Nanobody Substitutions Against a DUF3310 Domain-Containing Protein

The target is a DUF3310 domain-containing protein from a prokaryotic dsDNA virus: MIMKQKTKIPSYYIGKTYKYEARKVIEDFQADNYNIGTAITYLLRAGKKSGNPLKQDIQKAINHLKFELDRLC
The binder is a nanobody, numbered straight along its chain, and this is the first working design: QVQLVESGGGLVQAGASLRLSCAASGSSSSIYVFAVGWYRQAPGKQRELVAAISVESGKTNYADSVKGRFTISRDRAKNMVYLQMNSLKPEDTAVYYCNFKIIDDDDYGESWGQGTQVTVSS

The two are predicted to dock like this:
Amino acid sequence: MIMKQKTKIPSYYIGKTYKYEARKVIEDFQADNYNIGTAITYLLRAGKKSGNPLKQDIQKAINHLKFELDRLC
Amino acid sequence: QVQLVESGGGLVQAGASLRLSCAASGSSSSIYVFAVGWYRQAPGKQRELVAAISVESGKTNYADSVKGRFTISRDRAKNMVYLQMNSLKPEDTAVYYCNFKIIDDDDYGESWGQGTQVTVSS
């Protein structure tokens, strides 16, 4: 069961200085662009999640940016 | 972990309607889904986003090629996401994938379904 409830947010998605939560930033700036929003989530956490290589997160962001570029053609 | 299962695909004639469903299942209560998208991939083409919905705002987005014909919706009570596809055209033939943006203790990213085939004949 997937629920819209308060969950523990991983530290790599909360800004260190101003405590912005990544998903709220995406909702505020990019709710109308799913691909760009998804790319930003990977860039914001890139290299900061243990066990997830930086290159992998960069590639995932690139994949969604490519989806968006293809849509604009 | 979260697994997504699409259903509702099939073979139909042009002008018909189909309703795709996406169900999420998993054992973790820490998983939070904050957005859902439907993608499609036709033979020989790149995967493309066709519809998306934000869980918090309910805001929807559609590809130009499907606007007015497709409607994405969510049934929070049943934890289901739907894609209502009306006035289907042969160019809508593709494998359709649901995609969830999730947050959990072990991952923050996306989960993809395995896909359901939609074939629209003339």
């Amino acid at each position: 069961m997937i629920m819209k409830q308060k969950t523990k947010i991983p530290s790599y998605y909360i800004g260190k200085t101003y405590k912005y939560e990544a998903r709220k930033v995406i909702e505020d700036f990019q709710a109308d662009n799913y691909n760009i929003g998804t790319a930003i989530t990977y860039l914001l956490r890139a290299g900061k999640k243990s066990g997830n290589p930086l290159k992998q997160d960069i590639q995932k962001a690139i994949n969604h940016l490519k989806f968006e570029l293809d849509r604009l053609c | 972990q979260v697994q997504l299962v699409e259903s509702g695909g099939g073979l139909v004639q042009a002008g018909a309607s189909l309703r795709l469903s996406c169900a999420a299942s998993g054992s973790s209560s820490s998983i939070y889904v904050f957005a859902v998208g439907w993608y499609r991939q036709a033979p020989g083409k790149q995967r493309e986003l066709v519809a998306a919905i934000s869980v918090e705002s309910g805001k929807t987005n559609y590809a130009d090629s499907v606007k007015g014909r497709f409607t994405i919706s969510r049934d929070r009570a049943k934890n289901m996401v739907y894609l209502q596809m009306n006035s289907l055209k042969p160019e809508d033939t593709a494998v359709y994938y649901c995609n969830f943006k999730i947050i959990d203790d072990d991952d923050y990213g996306e989960s993809w379904g395995q896909g359901t085939q939609v074939t629209v004949s003339s």
All structures and outcomes here are computed from models and interface scores; none is measured in an experiment.

1. The first candidate is V55T/Y108S, and the predicted binding call is weakened relative to the working design. V55, in CDR2, only grazes target K4. Y108, in CDR3, does more: its ring lies against target Y13 and T41, and its backbone hydrogen-bonds to Y13 and R45. The model settles on no reliable pose for the variant. A likely reason is that serine is too small to replace the tyrosine's packing. Neither substitution is kept.

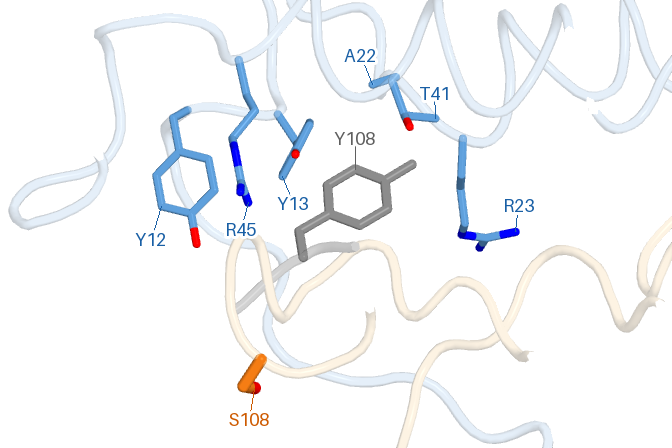
Close-up of Y108S laid onto the earlier design's pose, with the old side chain gray, the new one orange and target residues including Y13, T41 and R45 blue. The close-ups each come from a single predicted structure, whose polar contacts are dashed; the text counts only contacts that most of the models share.

2. Next comes Y32F/K101S/D106Y. My guess is that this trio weakens binding. In CDR1, Y32 contacts target K4 and R23 and hydrogen-bonds to R23. In CDR3, K101 lies against Y34 and T38 and hydrogen-bonds to T38, while D106 offers K49 a backbone hydrogen bond. The variant has no dependable modelled pose. Phenylalanine has no hydroxyl, so the bond to R23 probably goes, but the three effects can't be separated. The working design stands.

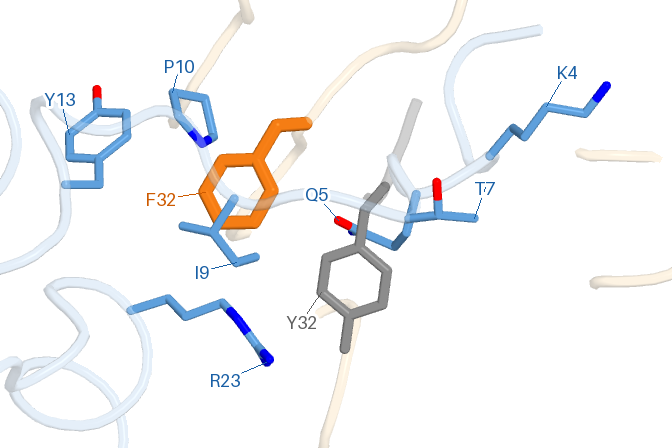
Close-up of Y32F, with target residues including K4 and R23.

3. The third candidate is N99M/D106H, both in CDR3. The complex formed by the target and the binder bearing N99M/D106H is likely looser than with the working design. N99 hydrogen-bonds to target Y34 through both its backbone and its side chain; D106 reaches K49 through its backbone. Again the model offers no pose to trust. Methionine's side chain is a poor substitute for asparagine's hydrogen bonding, which may be part of the loss. Both positions revert.

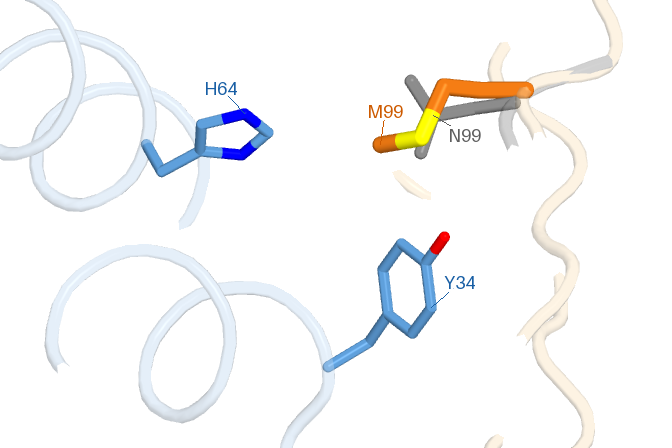
Close-up of N99M, with target residues Y34 and H64.

4. The change is D107E/E110L, and its expected effect on the binder's hold on the target is looser. Both residues sit late in CDR3. D107 forms salt bridges with target R45 and K49; E110 lies against Y42 and H64 and hydrogen-bonds to H64. Glutamate keeps the charge at 107, but leucine can't hydrogen-bond through its side chain at 110, a plausible cost. The new pose is too uncertain to check that, and neither substitution carries forward.

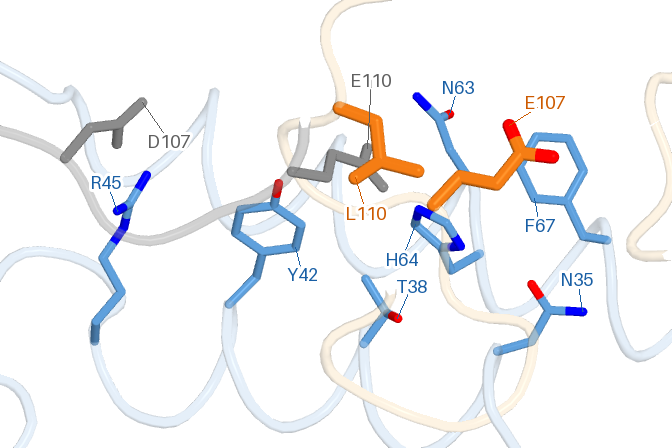
Close-up of D107E and E110L laid onto the earlier design's pose, with target residues including Y42, R45 and H64.

5. Relative to the working design, S30Y/N99W makes the binder a poorer binder of the target, as predicted. S30, in CDR1, sits at the edge, just touching target T7. N99 is the CDR3 residue with the paired hydrogen bonds to Y34. Bulky tryptophan is an unlikely stand-in for a small polar side chain there, though S30Y changes at the same time and the variant's pose is unclear. The working design stays put.

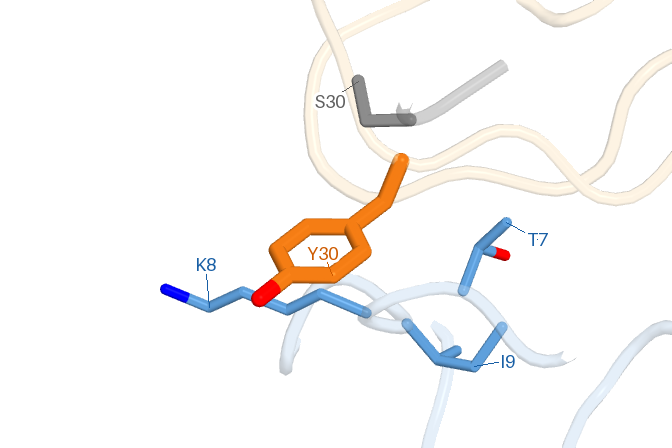
Close-up of S30Y laid onto the earlier design's pose, with target residues T7, K8 and I9.

6. Candidate six is V36L/E56H/D104L, with a predicted binding call of weakened relative to the working design. V36 in CDR1 and D104 in CDR3 have only slight contacts, with target Y34 and P10. E56, in CDR2, matters more on paper: it makes salt bridges with K4 and R23 and rests on E27. Histidine gives up that firm negative charge, a reasonable suspect, although no pose is reliable and three residues change. None is retained.

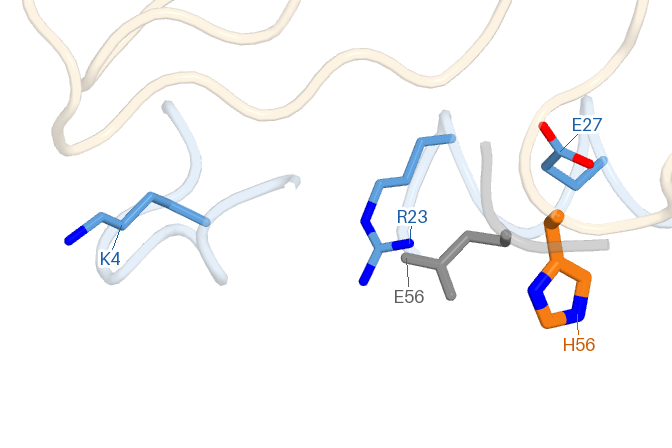
Close-up of E56H, with target residues K4, R23 and E27.

7. Now S30R/V55N/S57A. My guess is that this set weakens binding. All three starting residues have marginal contacts: S30 with target T7, V55 with K4, S57 with E27. So there is little to lose on the old side. On the new side, arginine at 30 brings positive charge towards a stretch holding K4, K6 and K8, and repulsion is one possible explanation. The modelled pose is too vague to confirm it. All three revert.

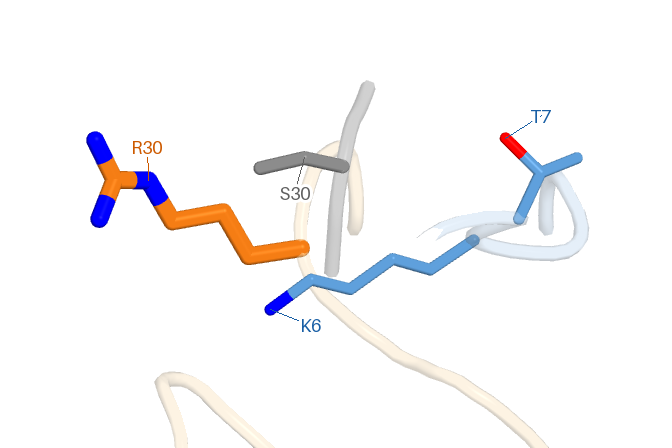
Close-up of S30R, with target residues K6 and T7.

8. A single substitution this time, G109E in CDR3. The complex formed by the target and the binder bearing G109E is likely looser than with the working design. G109 has only a light contact with target Y42. On charge alone, an acid near K49 might look welcome, so the contacts don't explain this result, and the variant's pose is not settled. Glycine stays at 109.

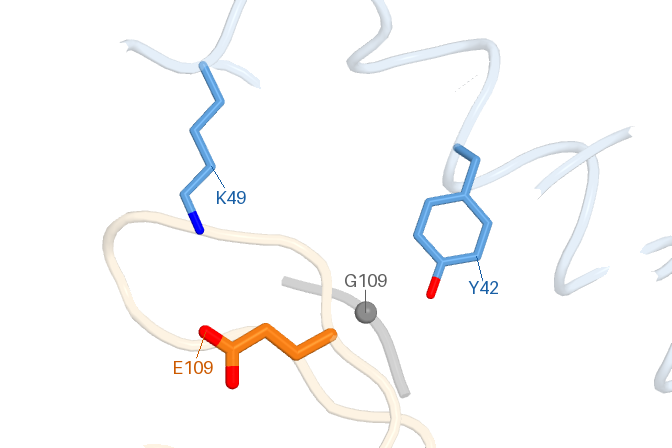
Close-up of G109E laid onto the earlier design's pose, with target residues Y42 and K49.

9. The change is V36T/D105A, and its expected effect on the binder's hold on the target is neither tighter nor looser. V36, in CDR1, grazes target Y34, and threonine does the same. D105, in CDR3, has no lasting target contact, and nor does alanine. Little is at stake at either position, which probably accounts for the tie. G37 does lose its backbone hydrogen bond to Y34, at no clear predicted cost. The substitutions are not adopted.

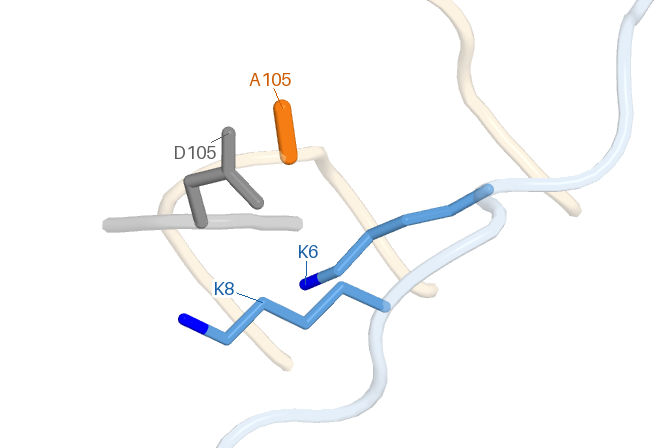
Close-up of D105A, with target residues K6 and K8.

10. Relative to the working design, F34E/N61K makes the binder a poorer binder of the target, by prediction. F34, in CDR1, lies against target R23; N61, in CDR2, lies against D32. Each new side chain carries a charge opposite to its neighbor's, so simple charge matching would favor both. The contacts therefore leave the loss unexplained, and the model is unsure of the pose. F34 and N61 return.

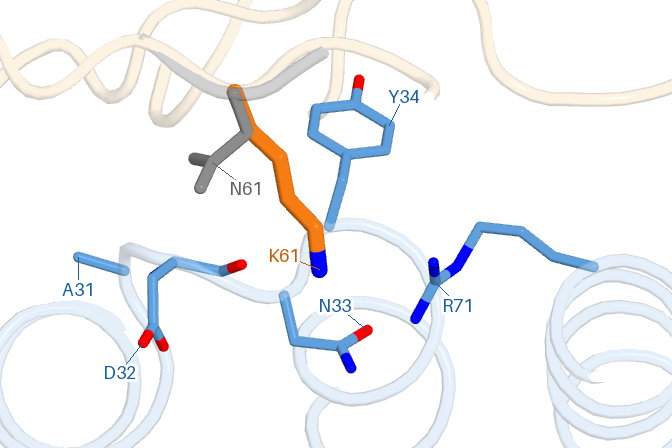
Close-up of N61K laid onto the earlier design's pose, with target residues including D32 and Y34.

11. Candidate eleven is S30N/Y108F, and the predicted binding call is unchanged relative to the working design. S30 is the edge residue near target T7. Y108 is the CDR3 tyrosine against Y13 and T41. Phenylalanine keeps the aromatic ring and drops only the hydroxyl, so the ring may matter more than the hydroxyl here. That stays tentative, because the variant's pose is not dependable. A tie changes nothing: S30 and Y108 remain.

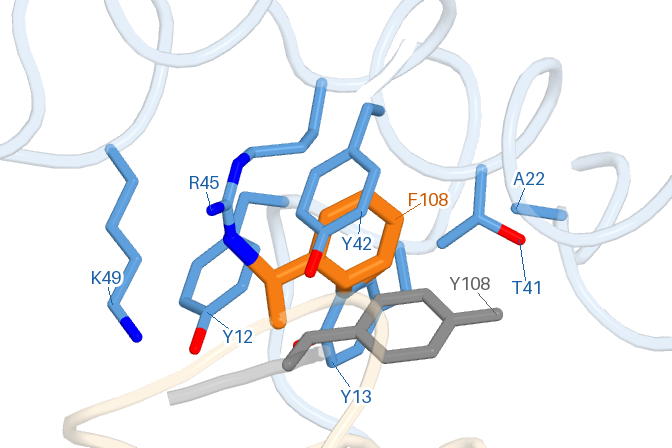
Close-up of Y108F, with target residues including Y13, T41 and R45.

12. Next is F34Y/K101N/G109E. My guess is that this combination strengthens binding. Y34 of the binder still rests on target R23, now with a hydroxyl. N101 trades K101's contacts with T38 for a hydrogen bond to the target's Y34. E109 finds no stable partner. Nearby, D107 and the backbone of Y108 gain hydrogen bonds to Y12, while I103 lets go of I9 and R23. The added polar contacts may help, but nothing isolates one substitution. All three enter the working design.

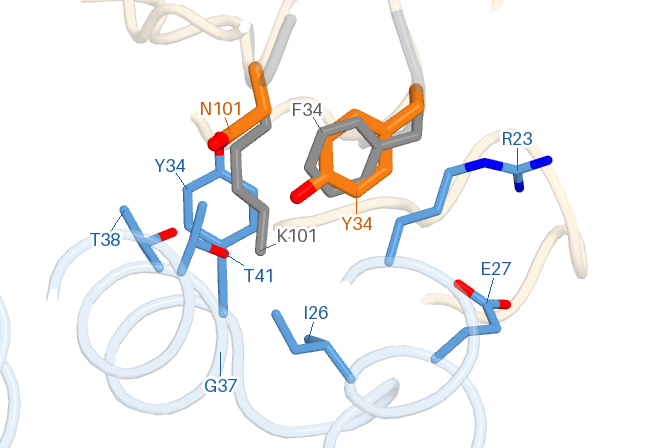
Close-up of F34Y and K101N, with target residues including R23, Y34 and T38.

13. On that new background comes E56W/Y108D. The complex formed by the target and the binder bearing E56W/Y108D is likely looser than with the working design. E56 has a salt bridge with target R23 and contact with E27; W56 keeps only packing against R23. Y108 leaves Y13 and T41, and D108 meets K49 instead. The whole pose shifts, and N101 loses its bond to Y34. Losing the acid at 56 is a likely contributor. Neither substitution stays.

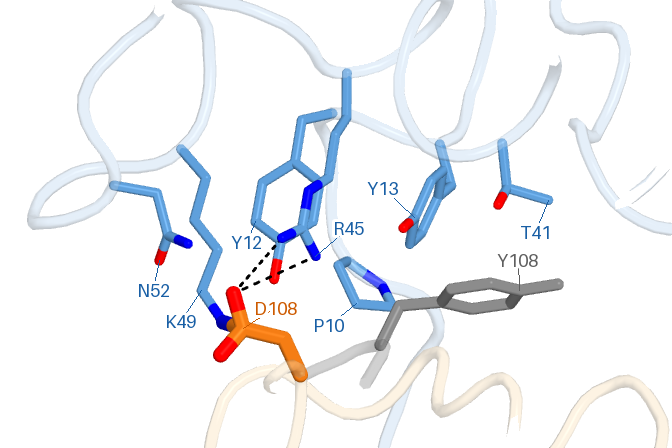
Close-up of Y108D, with target residues including Y13, T41 and K49.

14. The change is V36F/S57E, and its expected effect on the binder's hold on the target is looser. F36 touches target Y34 as lightly as V36 does. In CDR2, S57 hydrogen-bonds to E27 through backbone and side chain; E57 keeps only the backbone bond. Two acids now face each other, so repulsion is a fair inference. The pose also shifts, and N101 again loses Y34. V36 and S57 are restored.

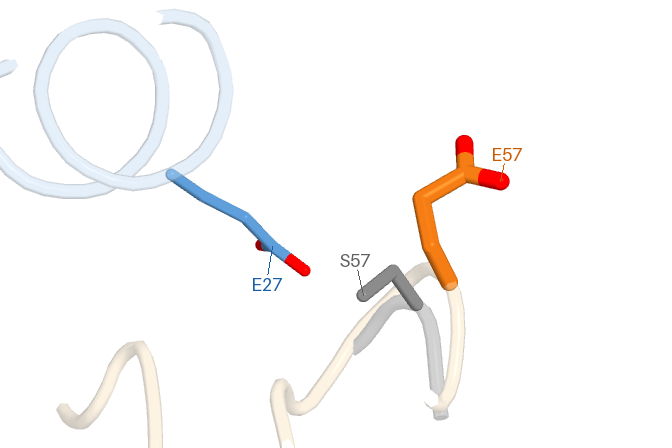
Close-up of S57E, with target residue E27.

15. Relative to the working design, Y108I makes the binder a poorer binder of the target, according to the prediction. This substitution stands alone. Y108 has its ring against target Y13 and T41 and backbone hydrogen bonds to Y12 and R45. I108 has just a faint contact with K49. Isoleucine is hydrophobic but has no aromatic ring, which may be why it can't hold that spot in this pose. The binder shifts, and Y108 stays.

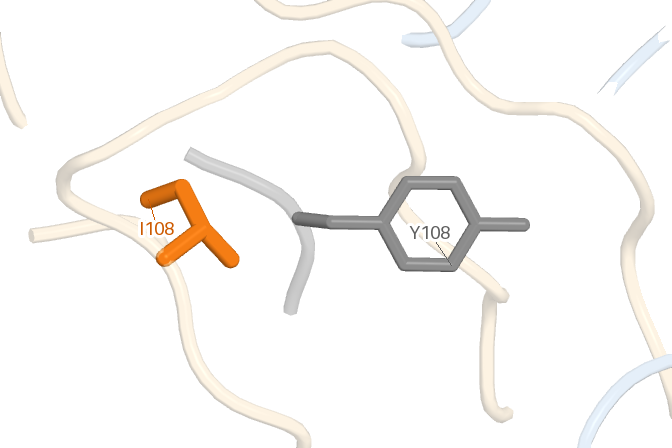
Close-up of Y108I, with the old binder laid onto the new pose and no target residue near enough to be drawn.

16. Another single substitution: I103A, in CDR3. The predicted binding call is improved relative to the working design, and by a large margin. I103 lies against target T7; A103 merely brushes P10 and Y13. The pose shifts, Y32 reaches K6, and N101 now meets Y34 through its backbone and by packing. The smaller side chain may let the loop settle differently, but the contacts don't account for so large a gain. A103 joins the working design.

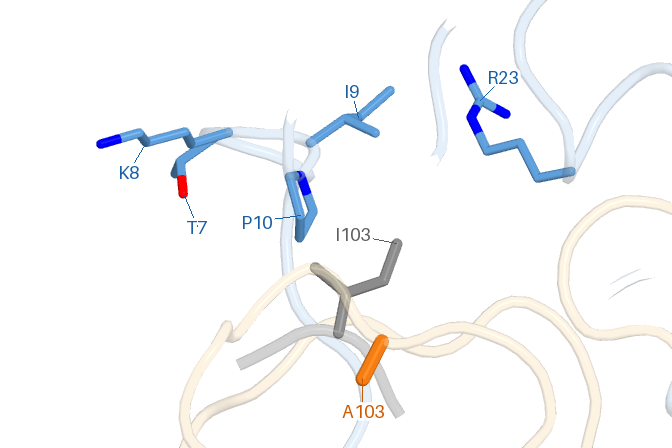
Close-up of I103A, with target residues including T7, I9 and R23.

17. Then G37A/Y108L. My guess is that this pair strengthens binding. A37, in CDR1, packs against target Y34, where G37 has only a light touch. In the current pose, Y108 holds K49 by a backbone hydrogen bond, and L108 keeps it. The extra methyl at 37 may help, but the pair is never split. Nor does this contradict Y108I, which is modelled in an earlier pose. Both substitutions carry forward.

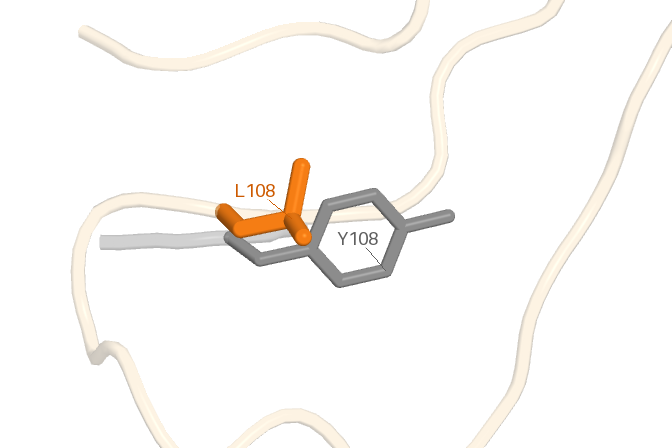
Close-up of Y108L, with no target residue near enough to be drawn.

18. The last candidate is A52V/E56K, both in CDR2. The complex formed by the target and the binder bearing A52V/E56K is likely much looser than with the working design. V52 still rests on target Y34, as A52 does. E56 loses its salt bridge with R23, and K56 only skims E27. Lysine puts positive charge near R23, so repulsion is the likeliest reason, though A52V is not tested separately. A52 and E56 stay.

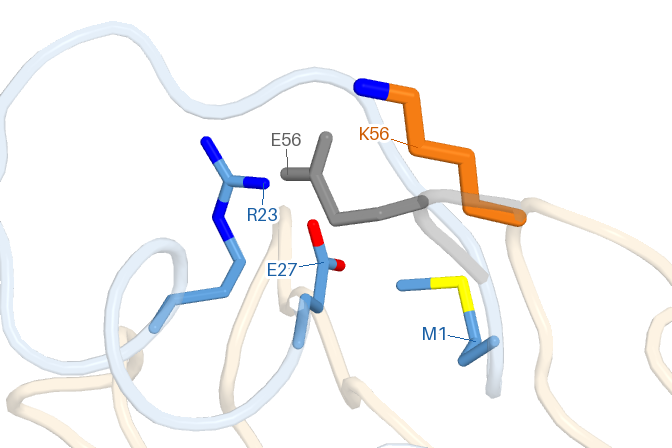
Close-up of E56K, with target residues M1, R23 and E27.

The overall best is therefore the design from the seventeenth candidate, predicted to bind far better than the start. It carries F34Y, G37A, K101N, I103A, Y108L and G109E: QVQLVESGGGLVQAGASLRLSCAASGSSSSIYVYAVAWYRQAPGKQRELVAAISVESGKTNYADSVKGRFTISRDRAKNMVYLQMNSLKPEDTAVYYCNFNIADDDDLEESWGQGTQVTVSS

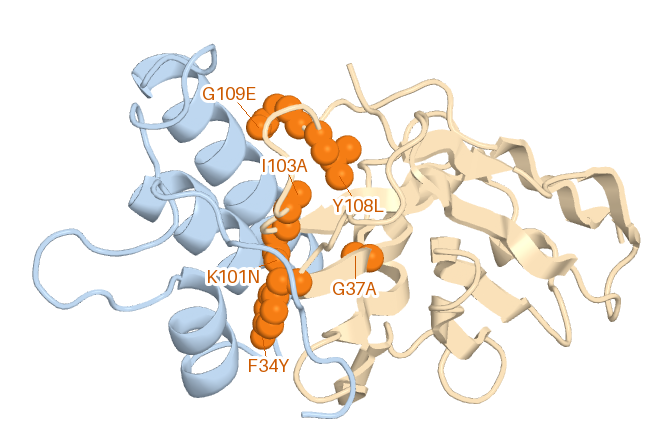
The whole final complex, with the target pale blue, the binder pale orange and the side chains that differ from the start shown as orange spheres.

So what does this target want from a binder? The predictions favor a close fit around target Y34: small residues at 35, 37 and 52, Y39 and L49 beside them, and asparagine at 99. Both replacements at 99 fare worse, though always in company. Next to that, target R23 wants an acid at 56. Histidine, tryptophan and lysine all do worse there, again always with partners. E27 suits hydrogen-bonding residues, Y34, S54 and S57 of the binder; an extra acid at 57 is best avoided.

In CDR3, N101 meets T38, and alanine at 103 is the clearest single gain. Position 108 depends on the pose: the aromatic ring serves the early one, leucine the final one. E109 ends up near R45, K49 and K60, a good match in charge, yet G109E alone looks worse at the start, so its value depends on its surroundings. E110 is worth keeping for Y42 and H64, and R47 and W112 for F67. Above all, the predictions favor retesting a substitution once the background changes.